# Nanobody edits against a 4Fe-4S Mo/W bis-MGD-type domain-containing protein from Bacillota

Target sequence: MMEKELICVNCPVGCRLTAVIEDGRVISVEGNRCPRGKAYAETECIRPMRILTTTVRITGGIHRVLPVITTAEIPLDRMADAMKLIRTVTVKAPVAAGEVIIRNLLDTGVDLAASRSMDAV

Starting nanobody (both chains numbered sequentially): QVQLQESGGGLVQPGGSLRLSCAASGFTISEYPMSWVRQAPGEGREWVSTISSGDGDAYYADSVKGRFTIARDNVKNTLYLLMDSLKSDDTAVYYCARVATRKDGREYWGQGTQVTVSS

Predicted structure:
Amino acid sequence: MMEKELICVNCPVGCRLTAVIEDGRVISVEGNRCPRGKAYAETECIRPMRILTTTVRITGGIHRVLPVITTAEIPLDRMADAMKLIRTVTVKAPVAAGEVIIRNLLDTGVDLAASRSMDAV
Amino acid sequence: QVQLQESGGGLVQPGGSLRLSCAASGFTISEYPMSWVRQAPGEGREWVSTISSGDGDAYYADSVKGRFTIARDNVKNTLYLLMDSLKSDDTAVYYCARVATRKDGREYWGQGTQVTVSS
Repeated sequence: MMEKELICVNCPVGCRLTAVIEDGRVISVEGNRCPRGKAYAETECIRPMRILTTTVRITGGIHRVLPVITTAEIPLDRMADAMKLIRTVTVKAPVAAGEVIIRNLLDTGVDLAASRSMDAV
Repeated sequence: QVQLQESGGGLVQPGGSLRLSCAASGFTISEYPMSWVRQAPGEGREWVSTISSGDGDAYYADSVKGRFTIARDNVKNTLYLLMDSLKSDDTAVYYCARVATRKDGREYWGQGTQVTVSS
């Protein structure tokens, strides 16, 4: 049996949560003021989710790399592999902000998109 | 039409080696990042390795690094996975995949080839 303390990030209240973990599952959560805080603790303790921000290689623009961001959170345990896959991709300018660079990144259902534009030169 | 067909799977003892092949048709394999992905029974898909378009830089999941080698033969338009020092945890169906990028936004997968390591 294990306790983990965390702060709910689903709203500005920032509830302090205490989750009890046994046999790889959350068996109780305390301190939440709404169901979202409980659900957050259950996910974060077992398989945390994060937005990935990084760069991708680009040719034909003023810079050699382009900032990119995932369109939703992906599992934290997939981040290292995602970074490796992203390094395999090169795009060609121009690129518009919001444009999808990689679809369904690592079979997560989540896309990788340009977070900034870059004009062709 | 884009098609990917894997072969080379089979039964092998722990510590053994296999070479998987993925014949590609309908596109030039060197123009896209190409991946191997595996799926053990009852589990989700696990990324194994990707070779980049063009120069062929290779990247590996930590679980296979140092044991597996991804390669391609641009003349035969074929992707390979050379697997060495195989363990029971490597037992899975192995899929060849073309990464969906801006150049062509569709994923393509083969039908898979079974690799079984002992027992």

All structures and binding outcomes here are computational estimates, and none has been measured.

## CDR1, CDR2 and CDR3

Round 1. What happens when the binder's Pro33, in CDR1, changes to Lys?

Prediction: The edit is expected to hurt badly. Pro33 rests against the target's Thr88, whereas the Lys variant cannot be placed reliably. A long, charged side chain may be a poor substitute for a compact, rigid ring. The starting sequence remains the working design.

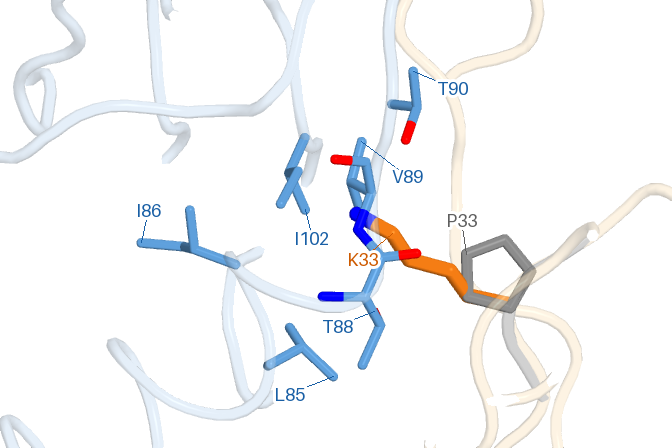
Pro33 to Lys, laid onto the earlier pose near target Thr88 and Val89, with the old side chain gray, the new one orange and target residues blue. In every panel, a dashed line is a polar contact in that particular model; the discussion ignores those that don't recur across predictions.

Round 2. How does Thr101 to Trp, in CDR3, fare?

Prediction: The modelled interaction gets much weaker, and the edit is dropped. Thr101 lies against the target's Val89, but Trp yields no trustworthy pose. Its large ring may need more room than this spot offers.

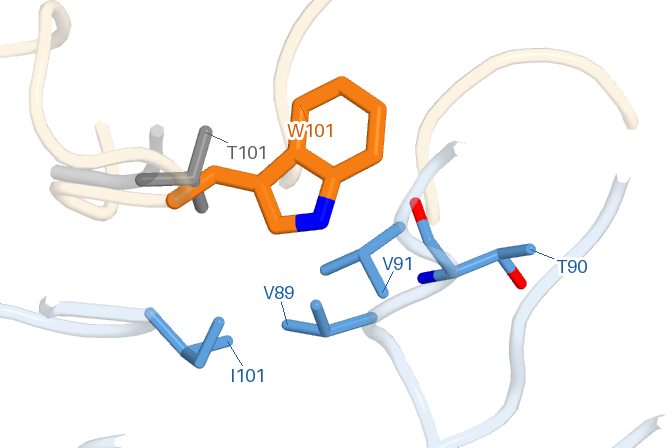
Thr101 to Trp, beside target Val89, Val91 and Ile101.

Round 3. What if Pro33 to Lys is paired with Thr50 to Ile in CDR2?

Prediction: The pair is predicted to bind far worse and is set aside. Both original residues touch the target's Thr88, and Thr50 also meets its Leu85. The variant has no dependable pose, but neither did Lys33 alone, so this says little about Ile50.

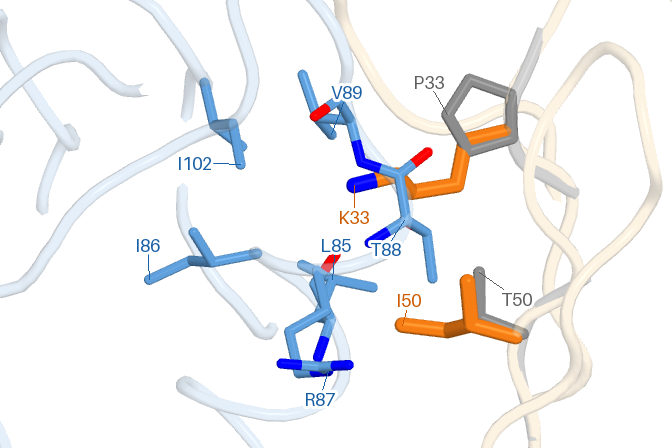
Pro33 to Lys and Thr50 to Ile, laid onto the earlier pose near target Leu85 and Thr88.

Round 4. What does Ser52 to Ala do in CDR2?

Prediction: It is expected to help, and Ala52 enters the working design. Both Ser and Ala sit against Thr88 on the target's helix, although the binder's Thr50 now loses touch with target Leu85. The contacts do not explain the gain; perhaps the serine hydroxyl is costly to bury without a partner.

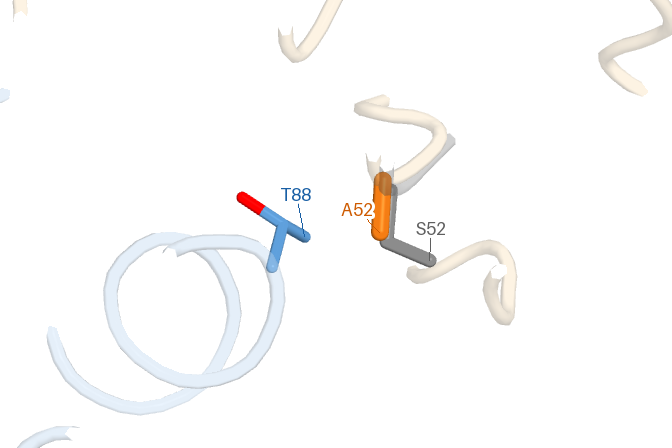
Ser52 to Ala, beside target Thr88.

Round 5. How do Val99 to Asp and Thr101 to Val behave together in CDR3?

Prediction: They make the modelled interaction far weaker, and neither is adopted. In the working design, Val99 grazes the target's Leu85 and Ile102, while Thr101 meets its Val89. The variant cannot be positioned with confidence. A charge near those nonpolar residues could be costly, but this round alone cannot separate the edits.

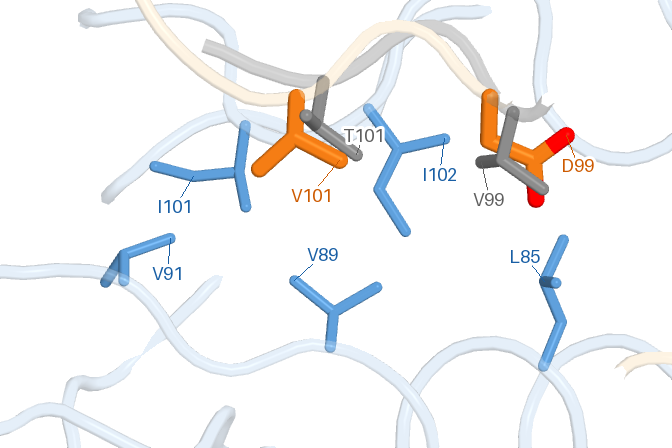
Val99 to Asp and Thr101 to Val, near target Leu85, Val89 and Ile102.

Round 6. What about Thr101 to Glu with Glu107 to His, both in CDR3?

Prediction: This combination is expected to hurt severely and is discarded. Thr101 contacts the target's Val89, and Glu107 hydrogen-bonds to its Asn104; with the edits, no reliable pose emerges. Either a charge beside Val89 or disruption of the Asn104 bond could be responsible.

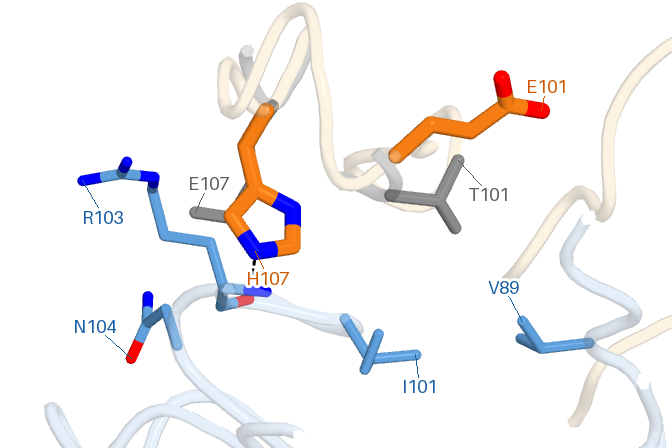
Thr101 to Glu and Glu107 to His, near target Val89 and Asn104.

Round 7. What does Thr101 to Val do alone?

Prediction: The variant is predicted to bind better and becomes the working design. Val keeps the contact with the target's Val89, replacing a hydroxyl with a methyl that probably suits this nonpolar neighbour. The binder's Ala100 gains packing against target Arg103, while its Arg102 loses packing against target Glu99. The result points to Asp99 as the likely problem in round 5.

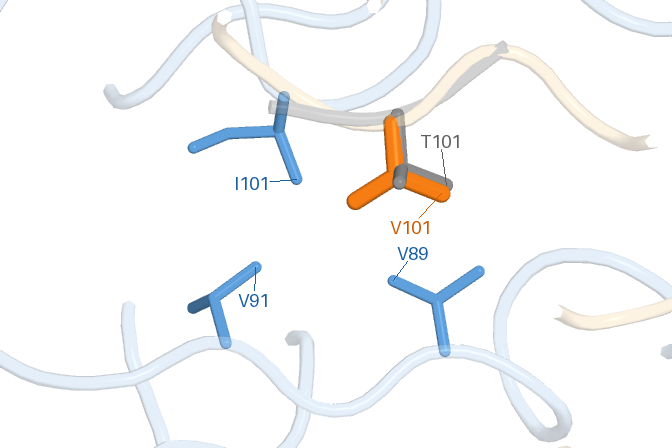
Thr101 to Val, beside target Val89, Val91 and Ile101.

## CDR3 and the target's loop region

Round 8. What follows from changing the binder's Arg102 to Thr?

Prediction: The modelled interaction weakens sharply, so Arg stays. On the target, Arg102 lies against Val91 and Ile101, hydrogen-bonds to the backbone of Lys92 and Pro94, and forms a salt bridge with Glu99. Thr keeps only the backbone pairing with Ile101 and seems too short to reach the rest. A new hydrogen bond from the backbone of binder Lys103 to target Arg103 does not compensate.

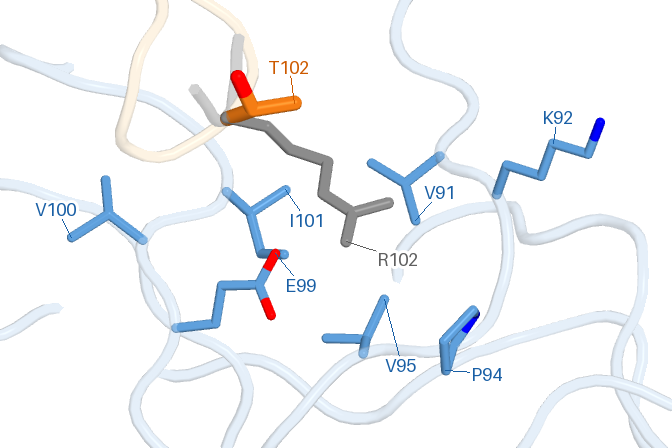
Arg102 to Thr, among target Val91, Lys92, Pro94, Glu99 and Ile101.

Round 9. How does Arg102 to Ala fare alongside Ala52 to Val in CDR2?

Prediction: The variant is predicted to bind much worse and is not kept. It has no credible pose. Ala cannot supply Arg's side-chain contacts with the target's loop, and Val52 might crowd the target's Thr88, but each edit's share is unknown.

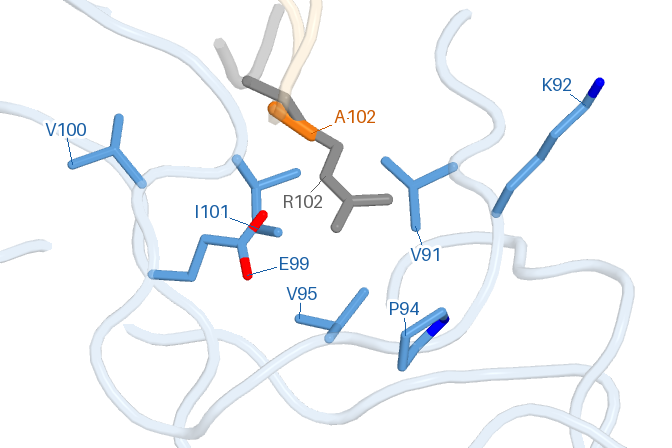
Arg102 to Ala, near target Val91, Glu99 and Ile101.

Round 10. What is the effect of Ala100 to Glu in CDR3?

Prediction: It is expected to hurt greatly, and Ala remains. Ala100 pairs backbone to backbone with the target's Arg103, whereas Glu only brushes that residue and its neighbours Ile101 and Ile102. Binder Gly105 also loses its hydrogen bond to Arg103. Despite new packing by binder Pro33 and Thr50, the larger, charged side chain seems to unsettle the fit, and it forms no salt bridge with Arg103.

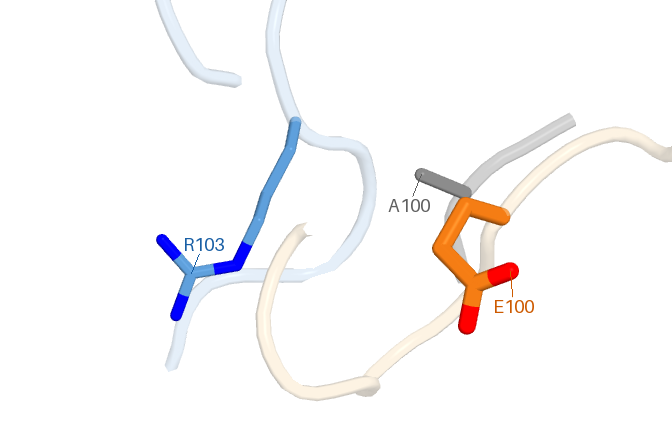
Ala100 to Glu, beside target Arg103.

Round 11. And Ala100 to Ile?

Prediction: This too is predicted to bind far worse and is left out. Ile preserves the backbone bond and packing with the target's Arg103. However, binder Arg102 loses packing against target Ile101, as does binder Glu107 against target Asn104. Bulk at position 100 may displace the rest of CDR3.

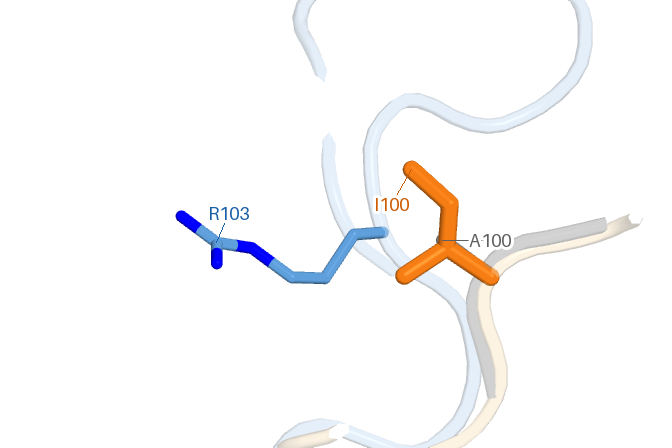
Ala100 to Ile, beside target Arg103.

Round 12. What happens with Arg102 to His plus Gly105 to Leu in CDR3?

Prediction: The modelled interaction gets stronger, and both edits join the working design. His102 gives up Arg's reach to the target's Val91, Lys92 and Pro94, but keeps the Ile101 contacts and trades the Glu99 salt bridge for a hydrogen bond and packing. Leu105 exchanges glycine's backbone bond to target Arg103 for packing against Val100 and Arg103. Added nonpolar contact may contribute, though neither edit is tested alone.

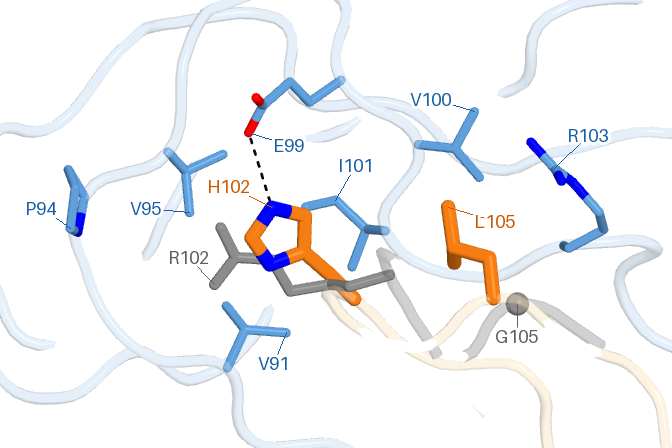
Arg102 to His and Gly105 to Leu, near target Glu99, Val100, Ile101 and Arg103.

Round 13. What does the charge reversal Glu107 to Lys do in CDR3?

Prediction: It is expected to hurt considerably, so Glu is retained. Lys gains a salt bridge with the target's Asp107 but loses Glu's hydrogen bond and packing with its Asn104. Binder Ala100 also stops packing against target Arg103. The lost contacts appear to matter more than the new charge pair.

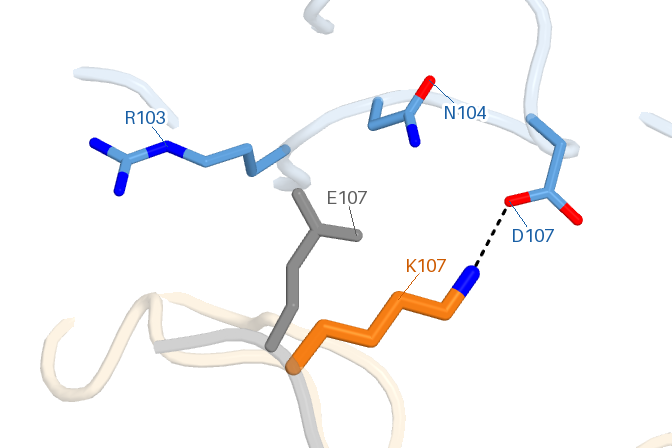
Binder Glu107 to Lys, near target Arg103, Asn104 and Asp107.

## CDR2 at the helix, CDR3 at the loop

Round 14. How do Thr50 to Gln in CDR2 and His102 to Tyr in CDR3 fare?

Prediction: The variant is predicted to bind far worse, and both edits are dropped. Gln50 keeps touching the target's Thr88, adds a hydrogen bond to it and reaches Leu85. Tyr102 gains contacts with target Val91, Pro94 and Val95 but lacks histidine's hydrogen bond to Glu99. Binder Ala100 loses packing against target Arg103. These mixed changes do not clearly explain the drop or single out either edit.

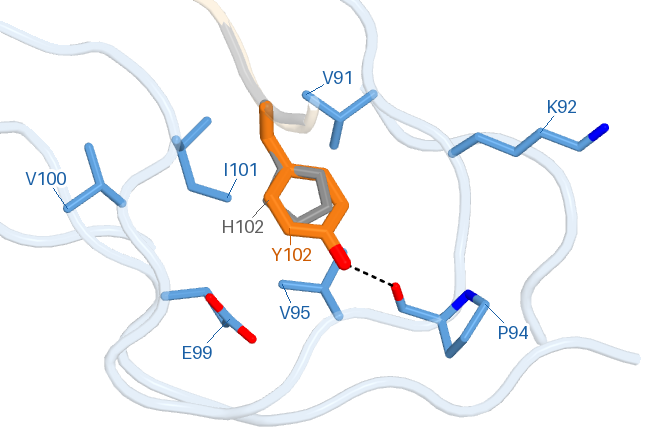
His102 to Tyr, among target Val91, Pro94, Val95, Glu99 and Ile101.

Round 15. What comes of Tyr59 to Ala in CDR2?

Prediction: The modelled interaction stays about the same, and the working design keeps Tyr. Its ring spans Lys84, Arg87 and Thr88 on the target's helix, while Ala reaches only Lys84. Binder Pro33 loses its packing, and framework Trp47 gains contact with target Leu85. The tyrosine ring seems dispensable.

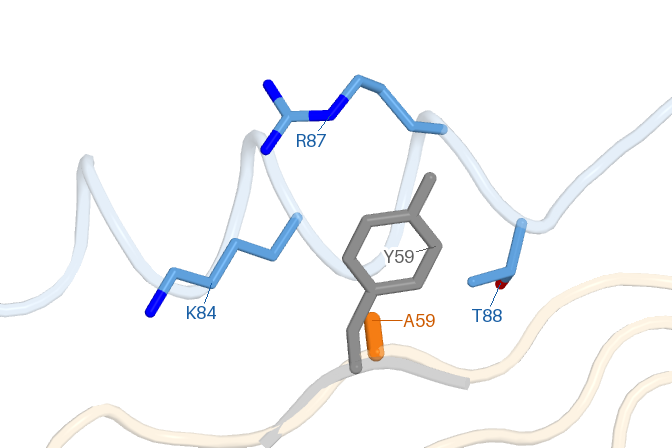
Tyr59 to Ala, beside target Lys84, Arg87 and Thr88.

Round 16. What does Val101 to Trp do in the current CDR3?

Prediction: The edit is expected to hurt substantially, so Val stays. Trp touches the target's Val91 as well as Val89, but binder Ala100 and His102 lose packing against target Arg103 and Glu99, respectively. As in round 2, the ring is probably too bulky.

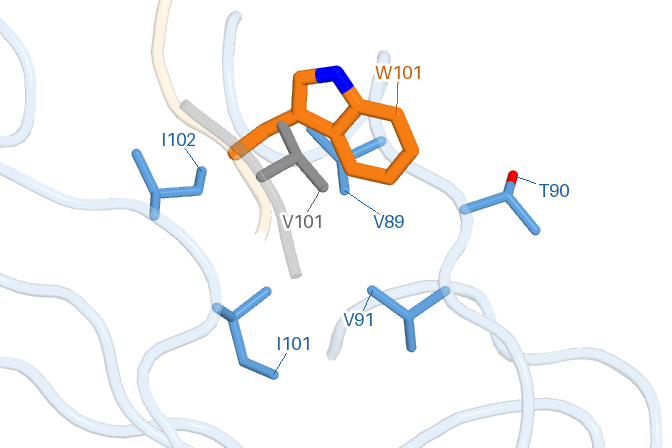
Val101 to Trp, near target Val89, Val91 and Ile101.

Round 17. How about Ala52 to Gly in CDR2?

Prediction: Predicted binding is essentially unchanged, and Ala is kept. Gly only skims the target's Thr88, where Ala rests against it. This suggests that the gain in round 4 owes more to removing the hydroxyl than to packing by alanine.

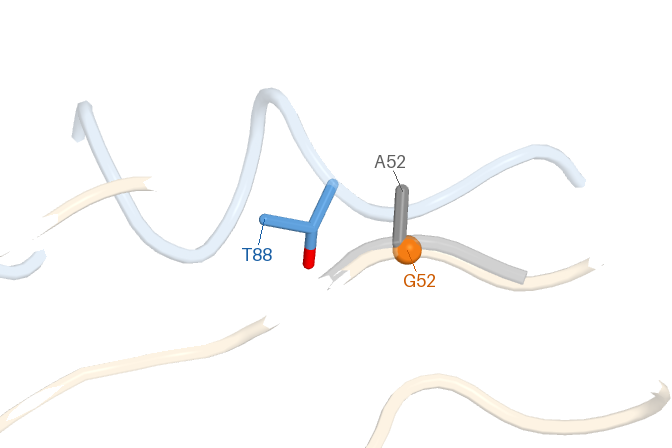
Ala52 to Gly, beside target Thr88.

Round 18. What happens with Ala100 to Pro in CDR3?

Prediction: It is expected to make little difference, and Ala remains. Pro preserves both the packing and the backbone bond with the target's Arg103. Since proline has no backbone NH, it presumably accepts that bond through its carbonyl. Its compact ring seems to fit where Glu and Ile do not.

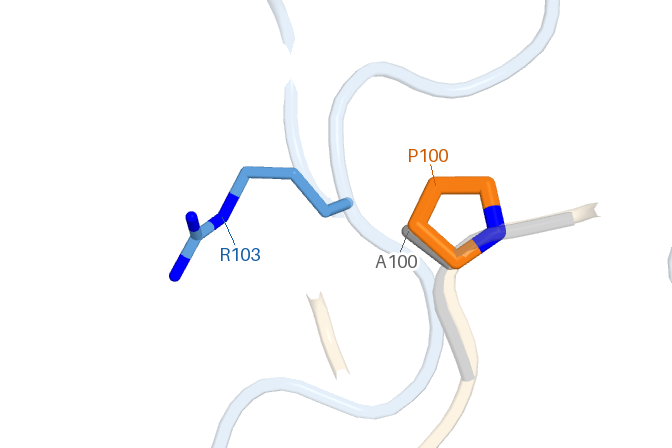
Ala100 to Pro, beside target Arg103.

Round 19. What is the effect of Tyr59 to Gln in CDR2?

Prediction: The variant is predicted to bind about equally well, so Tyr stays. Gln lies against the target's Lys84 and Thr88 and hydrogen-bonds to Arg87, while binder Pro33 loses its packing. Like round 15, this suggests a tolerant position.

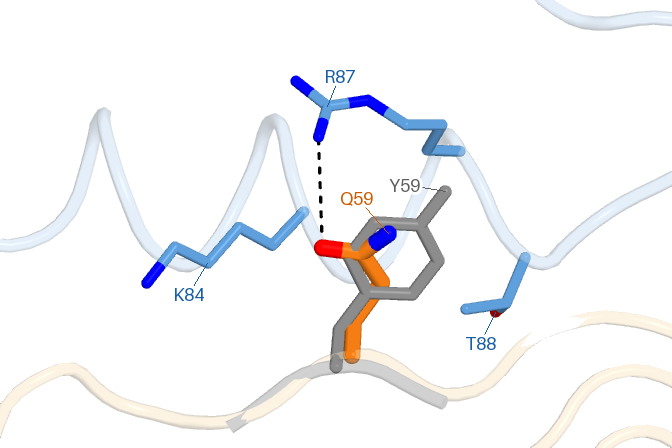
Tyr59 to Gln, beside target Lys84, Arg87 and Thr88.

## The whole interface

The best design carries Ser52 to Ala, Thr101 to Val, Arg102 to His and Gly105 to Leu, and is predicted to bind far better than the start, with a confidently modelled interface.

Its sequence: QVQLQESGGGLVQPGGSLRLSCAASGFTISEYPMSWVRQAPGEGREWVSTIASGDGDAYYADSVKGRFTIARDNVKNTLYLLMDSLKSDDTAVYYCARVAVHKDLREYWGQGTQVTVSS

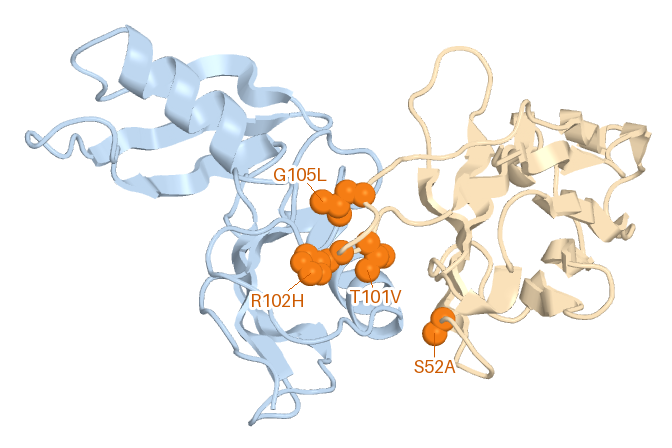
The final complex, with the target pale blue, the binder pale orange and side chains that differ from the start as orange spheres.

Along the target's loop, the predictions favor a CDR3 whose backbone pairs with Ile101 and Arg103. That calls for compact Ala or Pro at binder position 100 and a modest nonpolar Val at 101, against target Val89. They also favor His102, bonded to target Glu99, together with Leu105 against target Val100 and Arg103, and Glu107 bonded to target Asn104.

At the helix, they favor keeping Pro33 and placing Ala or Gly at 52 near target Thr88, while position 59 accepts Tyr, Ala or Gln. The unedited framework adds Trp47 against target Asp81, Lys84 and Leu106, with salt bridges from Arg45 to target Asp107 and from Asp62 to target Lys84.

In the binder, the predictions disfavor Lys at 33 or 107, Glu or Ile at 100, Trp at 101, Thr at 102 and probably Asp at 99. Extra contacts from a larger side chain appear to count for little when its neighbours lose their fit.